Nanobody variants against a Sulfolobaceae nucleotidyl transferase domain protein

The target is the polymerase nucleotidyl transferase domain-containing protein from Sulfolobaceae: MGKGKSAIESQIRMLKLAKEIVEEVASSFPNLEEVYIFGSRARGDYLDTSDIDILFVFKGIKEMNVFDRMYMVSRFIRGNVDYIVLDEGEKDRVKDKVLFWKREKGFVLL

The starting nanobody, numbered sequentially along its chain, is: EVQLLESGGGEVQPGGSLRLSCAASGFTLSRDPMSWYRQAPGKQREWVSIITRRGYTNYAESVKGRFTISRDNAKNTLYLQMSSLRAEDTAVYYCARLPVGPGVQDDGEDFAYWGQGTLVTVKP

Folding the sequences together gives this model.
């Protein structure tokens, strides 16, 4: 494992994991509309051990409290992943985010 | 093995402040989302606040602006700072862990580890 190469390999590995997770969540929830990567991996200033931050955006969940939203998705989460679940009307609460997946379009290259 | 122990409850006057603590053992508190819930007499348990693995926080509308969730990873302890307390905040307060990953059961009684609770009484 080369020195600068280690951070690039970590990003590839974490994005592959994120893709797998998103595929499972999208299969289970027709109302998942968009998924974003945010935080250090969206900015590109991550370390090998940095978590990947995933924002799941659903239609029609404004009435759900945050714990229940996160619990609905929690069985799909694995690895060094942190996540937030928002309603489509709330997505601009998270800054420094990059679109990763959109229903009807699929995955977006980072 | 996994234990959560709430403390810091007590009686306060309206407008007062309290800080609740939740000492965790048997797991690393910062690896999972952690939450506070409360249950007032005769009511169902309601969610109060959450802090995620990376430290993102959120609050029930009824407490937003008055309560602050935080944690101290070195002490493996979760906190709830409560201010501007009102009579309707009277409840037993519980901390809870939201476990993640395959094998998480979708059963409200088994999906999270709960402490024994700490009573907060805000005098009328």
């Amino acid at each position: 494992m080369g020195k600068g190469k280690s951070a690039i390999e970590s990003q590839i590995r974490m994005l592959k994991l994120a893709k797998e997770i998103v595929e499972e969540v999208a299969s289970s929830f027709p109302n998942l509309e968009e998924v974003y990567i945010f935080g250090s991996r969206a900015r590109g200033d991550y370390l090998d051990t940095s978590d990947i931050d995933i924002l799941f955006v659903f239609k029609g969940i404004k009435e759900m409290n945050v714990f229940d939203r996160m619990y609905m998705v929690s069985r799909f989460i694995r690895g060094n992943v942190d996540y937030i679940v928002l309603d489509e009307g709330e997505k601009d609460r998270v800054k420094d985010k990059v679109l990763f997946w959109k229903r009807e379009k699929g995955f977006v290259l980072l | 093995e996994v234990q959560l122990l709430e403390s810091g409850g007590g009686e306060v006057q309206p407008g007062g402040s309290l800080r609740l603590s939740c000492a965790a053992s048997g797991f690393t508190l910062s690896r999972d989302p952690m939450s506070w819930y409360r249950q007032a007499p005769g009511k169902q348990r309601e969610w109060v606040s959450i802090i995620t693995r990376r430290g993102y926080t959120n609050y029930a509308e009824s407490v937003k602006g008055r309560f602050t969730i935080s944690r101290d990873n070195a002490k493996n302890t979760l906190y709830l700072q409560m201010s501007s307390l009102r009579a309707e905040d009277t409840a037993v307060y519980y901390c809870a862990r939201l476990p993640v990953g395959p094998g998480v059961q979708d059963d409200g009684e088994d999906f999270a580890y709960w402490g024994q609770g700490t009573l907060v009484t805000v005098k009328p």

All structures and binding effects here are computed, not measured.

The starting design is our first template. We begin with P33V in CDR1, where the proline rests against target M70. With P33V, the binder is predicted to hold the target about as firmly, and the template stays. Valine also meets M70, so either small nonpolar residue seems to serve.

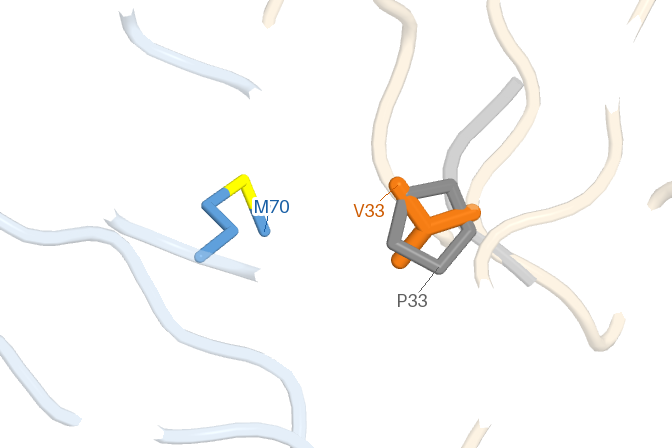
P33V beside target M70, with the old side chain gray, the new one orange and the target blue. Only one of the repeated predictions is pictured each time, with dashes for its possible hydrogen bonds; the text counts only contacts that most of the models share.

Next is R53G in CDR2. The arginine forms a salt bridge with target D51, hydrogen-bonds to N80, and meets D82 through packing and a backbone hydrogen bond. With R53G applied, predicted binding is reduced. No reliable pose emerges, but glycine may leave the loop too flexible and the target surface uncovered.

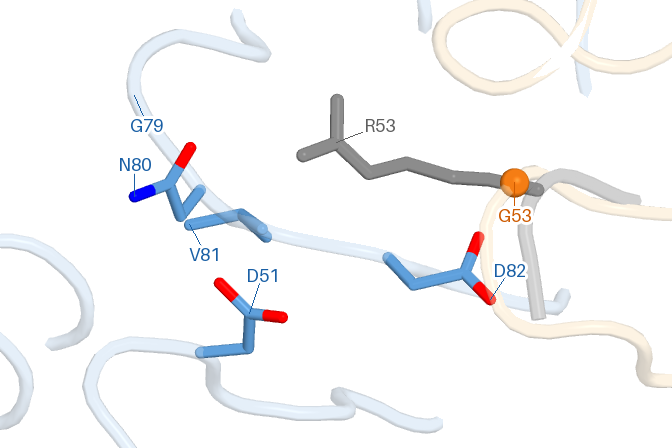
R53G with target D51, N80 and D82.

R54Y+Q105Y changes two loops. In CDR2, R54 lies against target D51, D53 and D82, pairing with D53 and bonding through its backbone to D82; in CDR3, Q105 makes a backbone hydrogen bond to target Y71. Computed affinity stands far below the template's. The pose is uncertain; losing a cation among aspartates is a plausible cause, though the mutations cannot be separated.

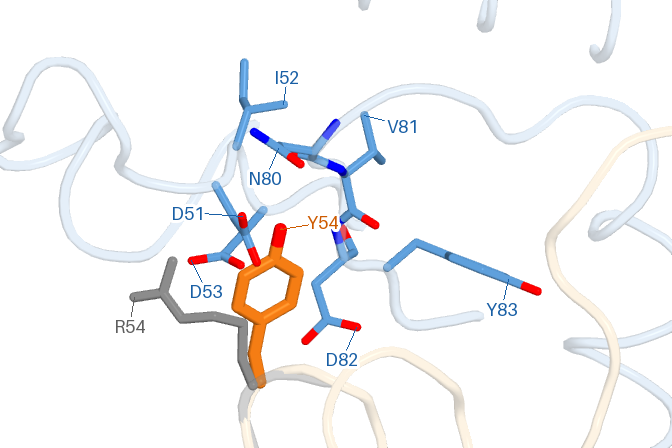
R54Y laid onto the template's pose, near target D51, D53 and D82.

G101V alters a CDR3 glycine whose backbone hydrogen-bonds to the backbone of target S74 and I77. The binder is now expected to bind far less readily. It cannot be placed with confidence, but such a close main-chain approach probably leaves no room for valine.

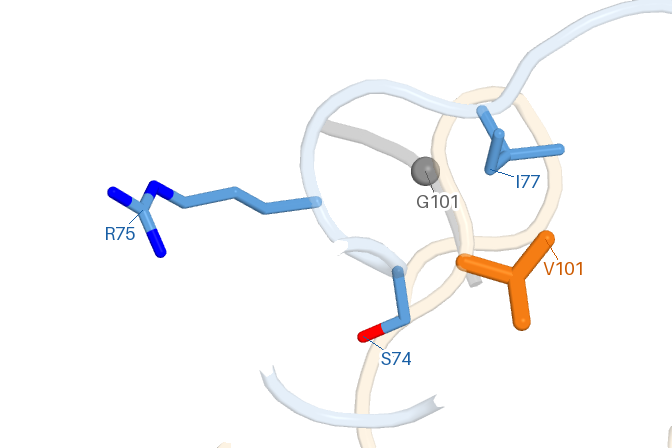
G101V overlaid on the template's pose, with target S74, R75 and I77.

L98Y+F111W enlarges two CDR3 residues that sit against target F67 and Y71, with L98 also reaching target M70. Once the pair is introduced, the nanobody becomes a much weaker binder in the prediction. The new contacts are unresolved; either larger side chain could crowd this hydrophobic patch.

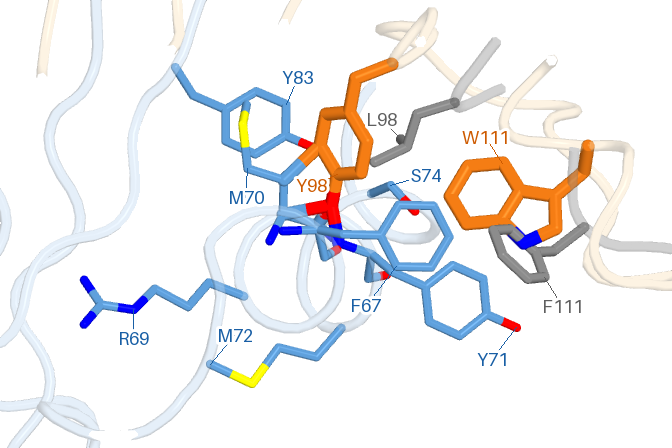
L98Y+F111W with target F67, M70 and Y71.

The following step is I50E+R53K in CDR2. I50 covers target V66 and F67, while R53 engages target D51, N80 and D82. With both mutations, the modelled binder holds the target far less firmly. There is no dependable structure, but burying a carboxylate against nonpolar residues looks costlier than exchanging two cations.

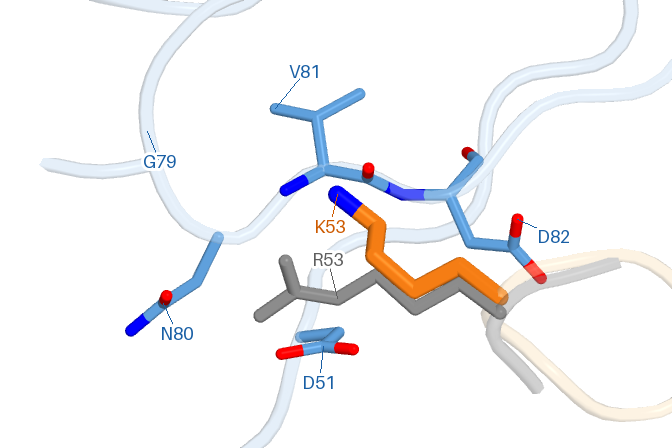
R53K superimposed on the template's pose, near target D51, N80 and D82.

G101W puts an indole where glycine bonds to the main chain of target S74 and I77. With G101W applied, predicted binding is greatly reduced. The complex has no well-defined pose, and the ring presumably keeps the backbones apart.

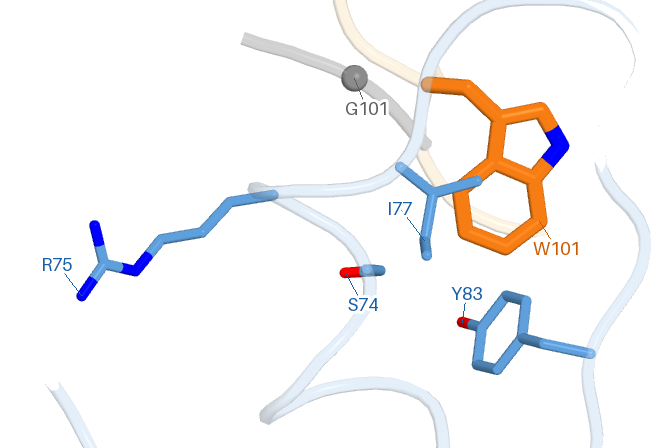
G101W with target S74, R75 and I77.

R54K+G101F changes both the arginine facing target D51, D53 and D82 and the glycine beside target S74 and I77. Expected affinity stands far below that of the template, with no trustworthy geometry. The earlier glycine mutations make phenylalanine the likelier cause, leaving the effect of lysine unknown.

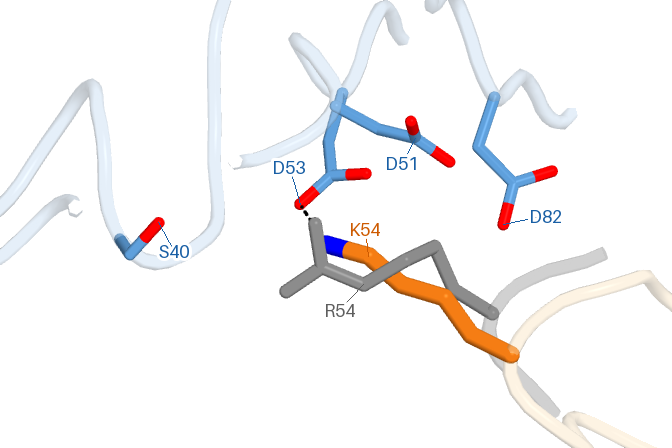
R54K with target S40, D51, D53 and D82.

Y56R replaces a CDR2 tyrosine that leans on target F38 and I84. The binder is now predicted to bind more readily, and this variant becomes the template. Arginine keeps that packing and adds salt bridges to target D53 and D82. Pairing with this acidic patch probably outweighs the packing lost between binder R53 and target D82, and between binder V104 and target Y71.

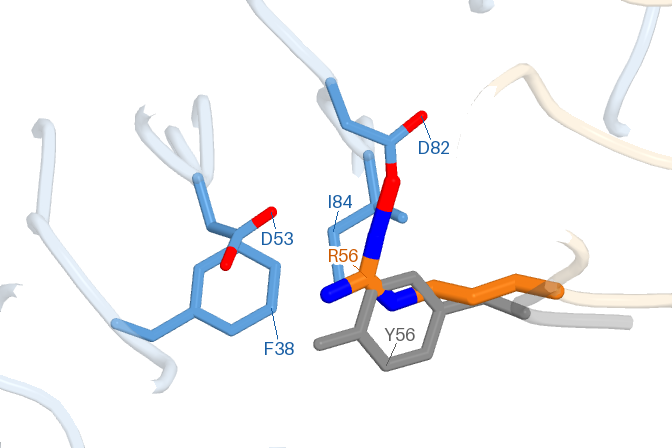
Y56R with target F38, D53, D82 and I84.

L98Q places an amide where the CDR3 leucine touches target F67, M70 and Y71. Once it is introduced, the nanobody becomes a far weaker binder by computation. Its placement is unclear, but glutamine would likely give up water here without finding polar partners.

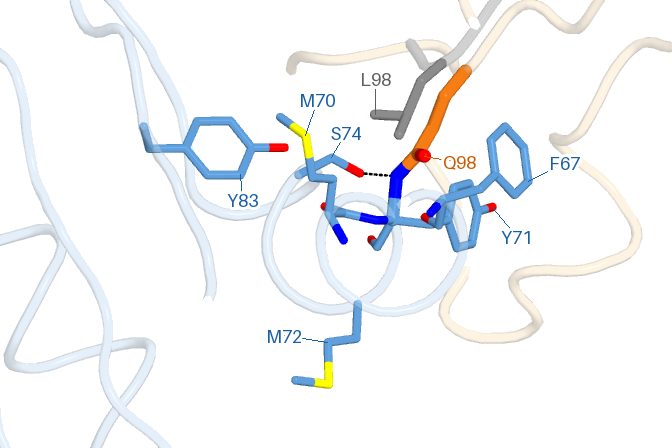
L98Q with target F67, M70 and Y71.

P99H changes the neighboring CDR3 proline, which in this template makes a backbone hydrogen bond to target S74. With P99H, the binder is expected to hold the target much less firmly. Histidine only grazes S74, and binder T52 loses its hydrogen bond to target D82. Proline's rigidity may set a loop shape that seats the whole binder.

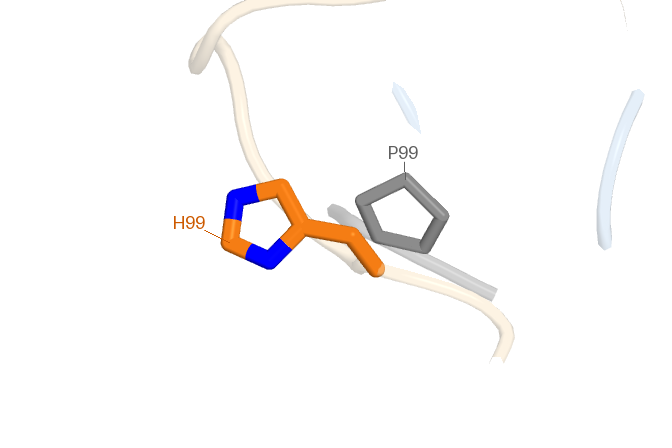
P99H, with no target residue near enough to be drawn.

I50W+F111V enlarges the CDR2 residue over target V66 and F67 and shrinks the CDR3 residue against target F67 and Y71. With both applied, modelled binding is sharply reduced. No convincing pose results; crowding at 50, a cavity at 111, or both could spoil the fit around target F67.

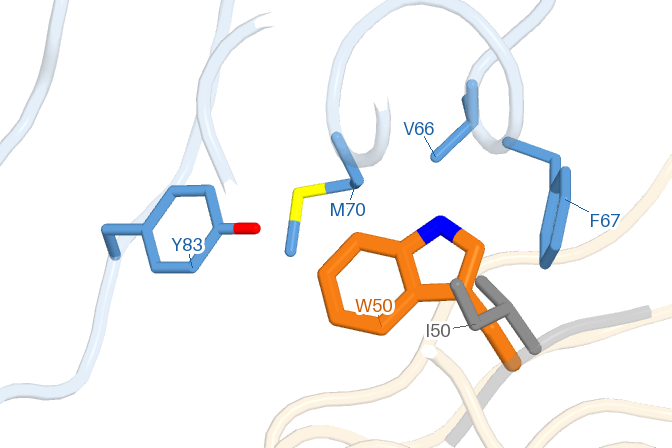
I50W with target V66, F67 and M70.

R53K now comes alone, at the arginine contacting target D51, N80 and D82. Predicted affinity stands about level with the template's, and arginine is kept. Lysine retains the D51 salt bridge but loses the hydrogen bonds, which therefore seem dispensable. This also points to I50E as the trouble in the earlier pair, although the template has since changed.

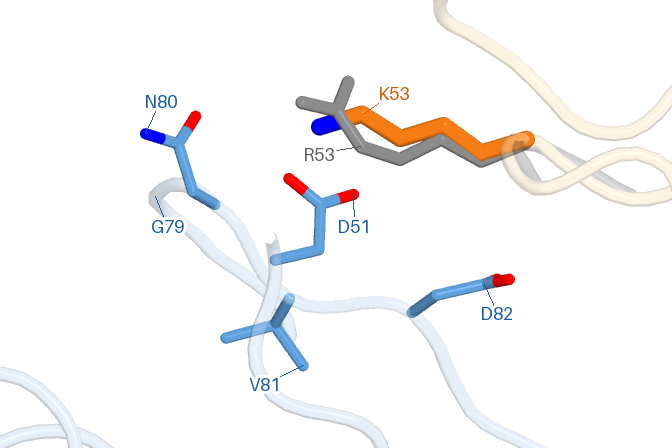
R53K with target D51, N80 and D82.

G101L puts leucine at the CDR3 backbone contact with target S74 and I77. The binder is now computed to bind far less readily. The pose is again unreliable, but moving the branch farther out than in valine apparently brings no relief.

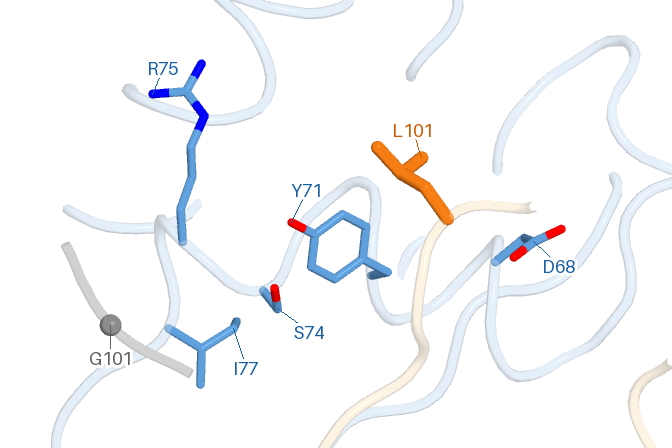
G101L set onto the template's pose, with target Y71, S74, R75 and I77.

N58L changes a CDR2 asparagine that lies against target V66. Once it is introduced, the nanobody becomes a tighter binder in the prediction, and the template now carries Y56R+N58L. Leucine touches the same valine, probably making a better hydrophobic match without the cost of desolvating an amide.

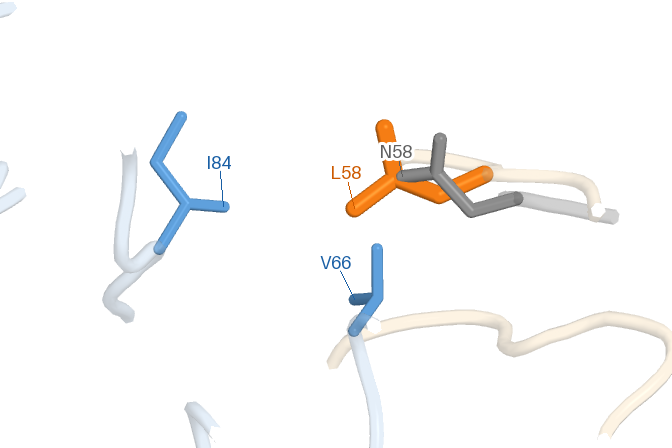
N58L with target V66 and I84.

T52V+R54E also falls in CDR2. T52 touches target M70 and hydrogen-bonds to D82; R54 pairs with target D53, contacts D51 and D82, and here also hydrogen-bonds to S40. With these mutations, the binder is predicted to hold the target far less firmly. The contacts cannot be assigned, but valine lacks the hydroxyl and glutamate should repel the aspartates, so either could contribute.

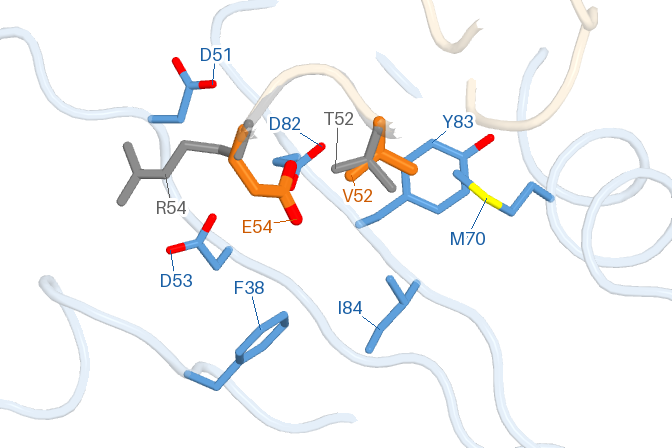
T52V+R54E laid onto the template's pose, with target D51, D53, M70 and D82.

R53M+R56Y removes two CDR2 arginines. R53 bonds to target D51, N80 and D82, while R56 rests on target F38 and pairs with D53 and D82. With both applied, predicted binding is enhanced, and the variant becomes the template. M53 keeps the backbone hydrogen bond to target D82 and packs against D82 and Y83. Y56 lies on target F38 and D53, hydrogen-bonding to the latter. Binder R54 gains a salt bridge to target D51 and a hydrogen bond to the backbone of target I52. Perhaps one well-placed arginine with packing on either side serves this patch better than three competing ones, but neither mutation can be credited alone.

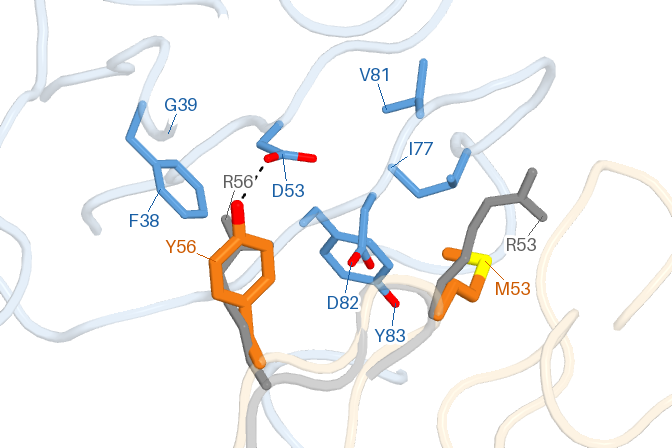
R53M+R56Y with target F38, D53, D82 and Y83.

G101Q brings a flexible polar side chain to the glycine, now bonded backbone to backbone with target S74. Computed affinity stands far below the template's. Glutamine loses that bond and merely brushes target I77 and G79. Elsewhere, binder I50 shifts from target F67 to M70, M53 leaves target Y83, and R54 loses its bond to target I52, while binder T52 and P102 pick up target I84 and R75, respectively. A side chain here seems to disturb the seating of the entire interface.

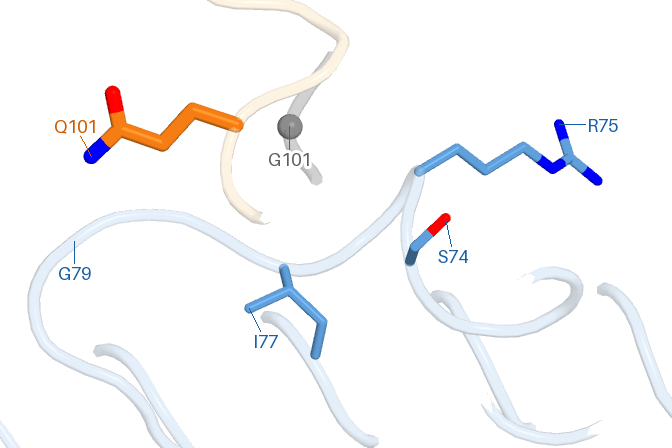
G101Q with target S74, R75, I77 and G79.

The best design overall carries R53M+N58L, with position 56 back to tyrosine, and is predicted to bind far better than the start, through a confidently modelled interface: EVQLLESGGGEVQPGGSLRLSCAASGFTLSRDPMSWYRQAPGKQREWVSIITMRGYTLYAESVKGRFTISRDNAKNTLYLQMSSLRAEDTAVYYCARLPVGPGVQDDGEDFAYWGQGTLVTVKP

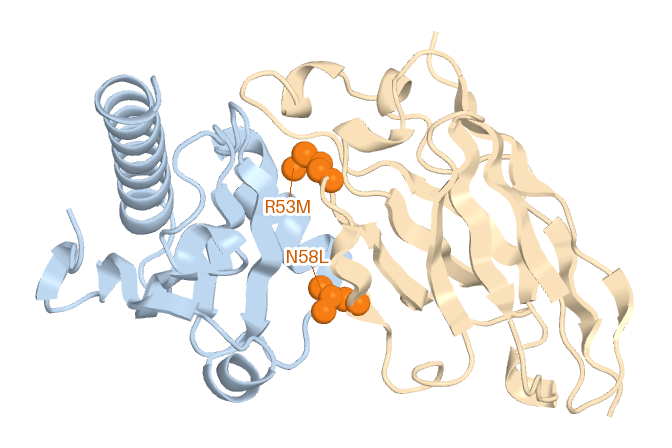
The final complex, with the target pale blue, the binder pale orange and the side chains changed by R53M+N58L as orange spheres.

The predictions favor a binder that fits nonpolar side chains closely around the target's helical V66, F67, M70 and Y71. Binder Y37, W47, I50, L98 and F111 surround target F67, proline or valine at 33 meets target M70, and leucine is preferred to asparagine at 58, where it ends up touching target V66 and I84. Avoid a polar residue like glutamine at 98, and probably a charge at 50; both paired attempts at resizing this cluster also fare poorly.

At the target's acidic D51, D53 and D82, the favored arrangement is arginine at binder 54, supported by hydrogen bonds from T52 and Y56, although 52 and 54 are only ever changed alongside another mutation. Arginine at 56 helps in the starting context, but more positive charge is not always better. Position 53 appears to want a long side chain, not necessarily a charged one. Glycine there is best avoided, as is, most likely, an acid facing the aspartates.

Near target S74, the predictions favor main-chain hydrogen bonding from CDR3. Keep proline at binder 99 and glycine at 101, since every variant that replaces either is predicted to bind far more weakly.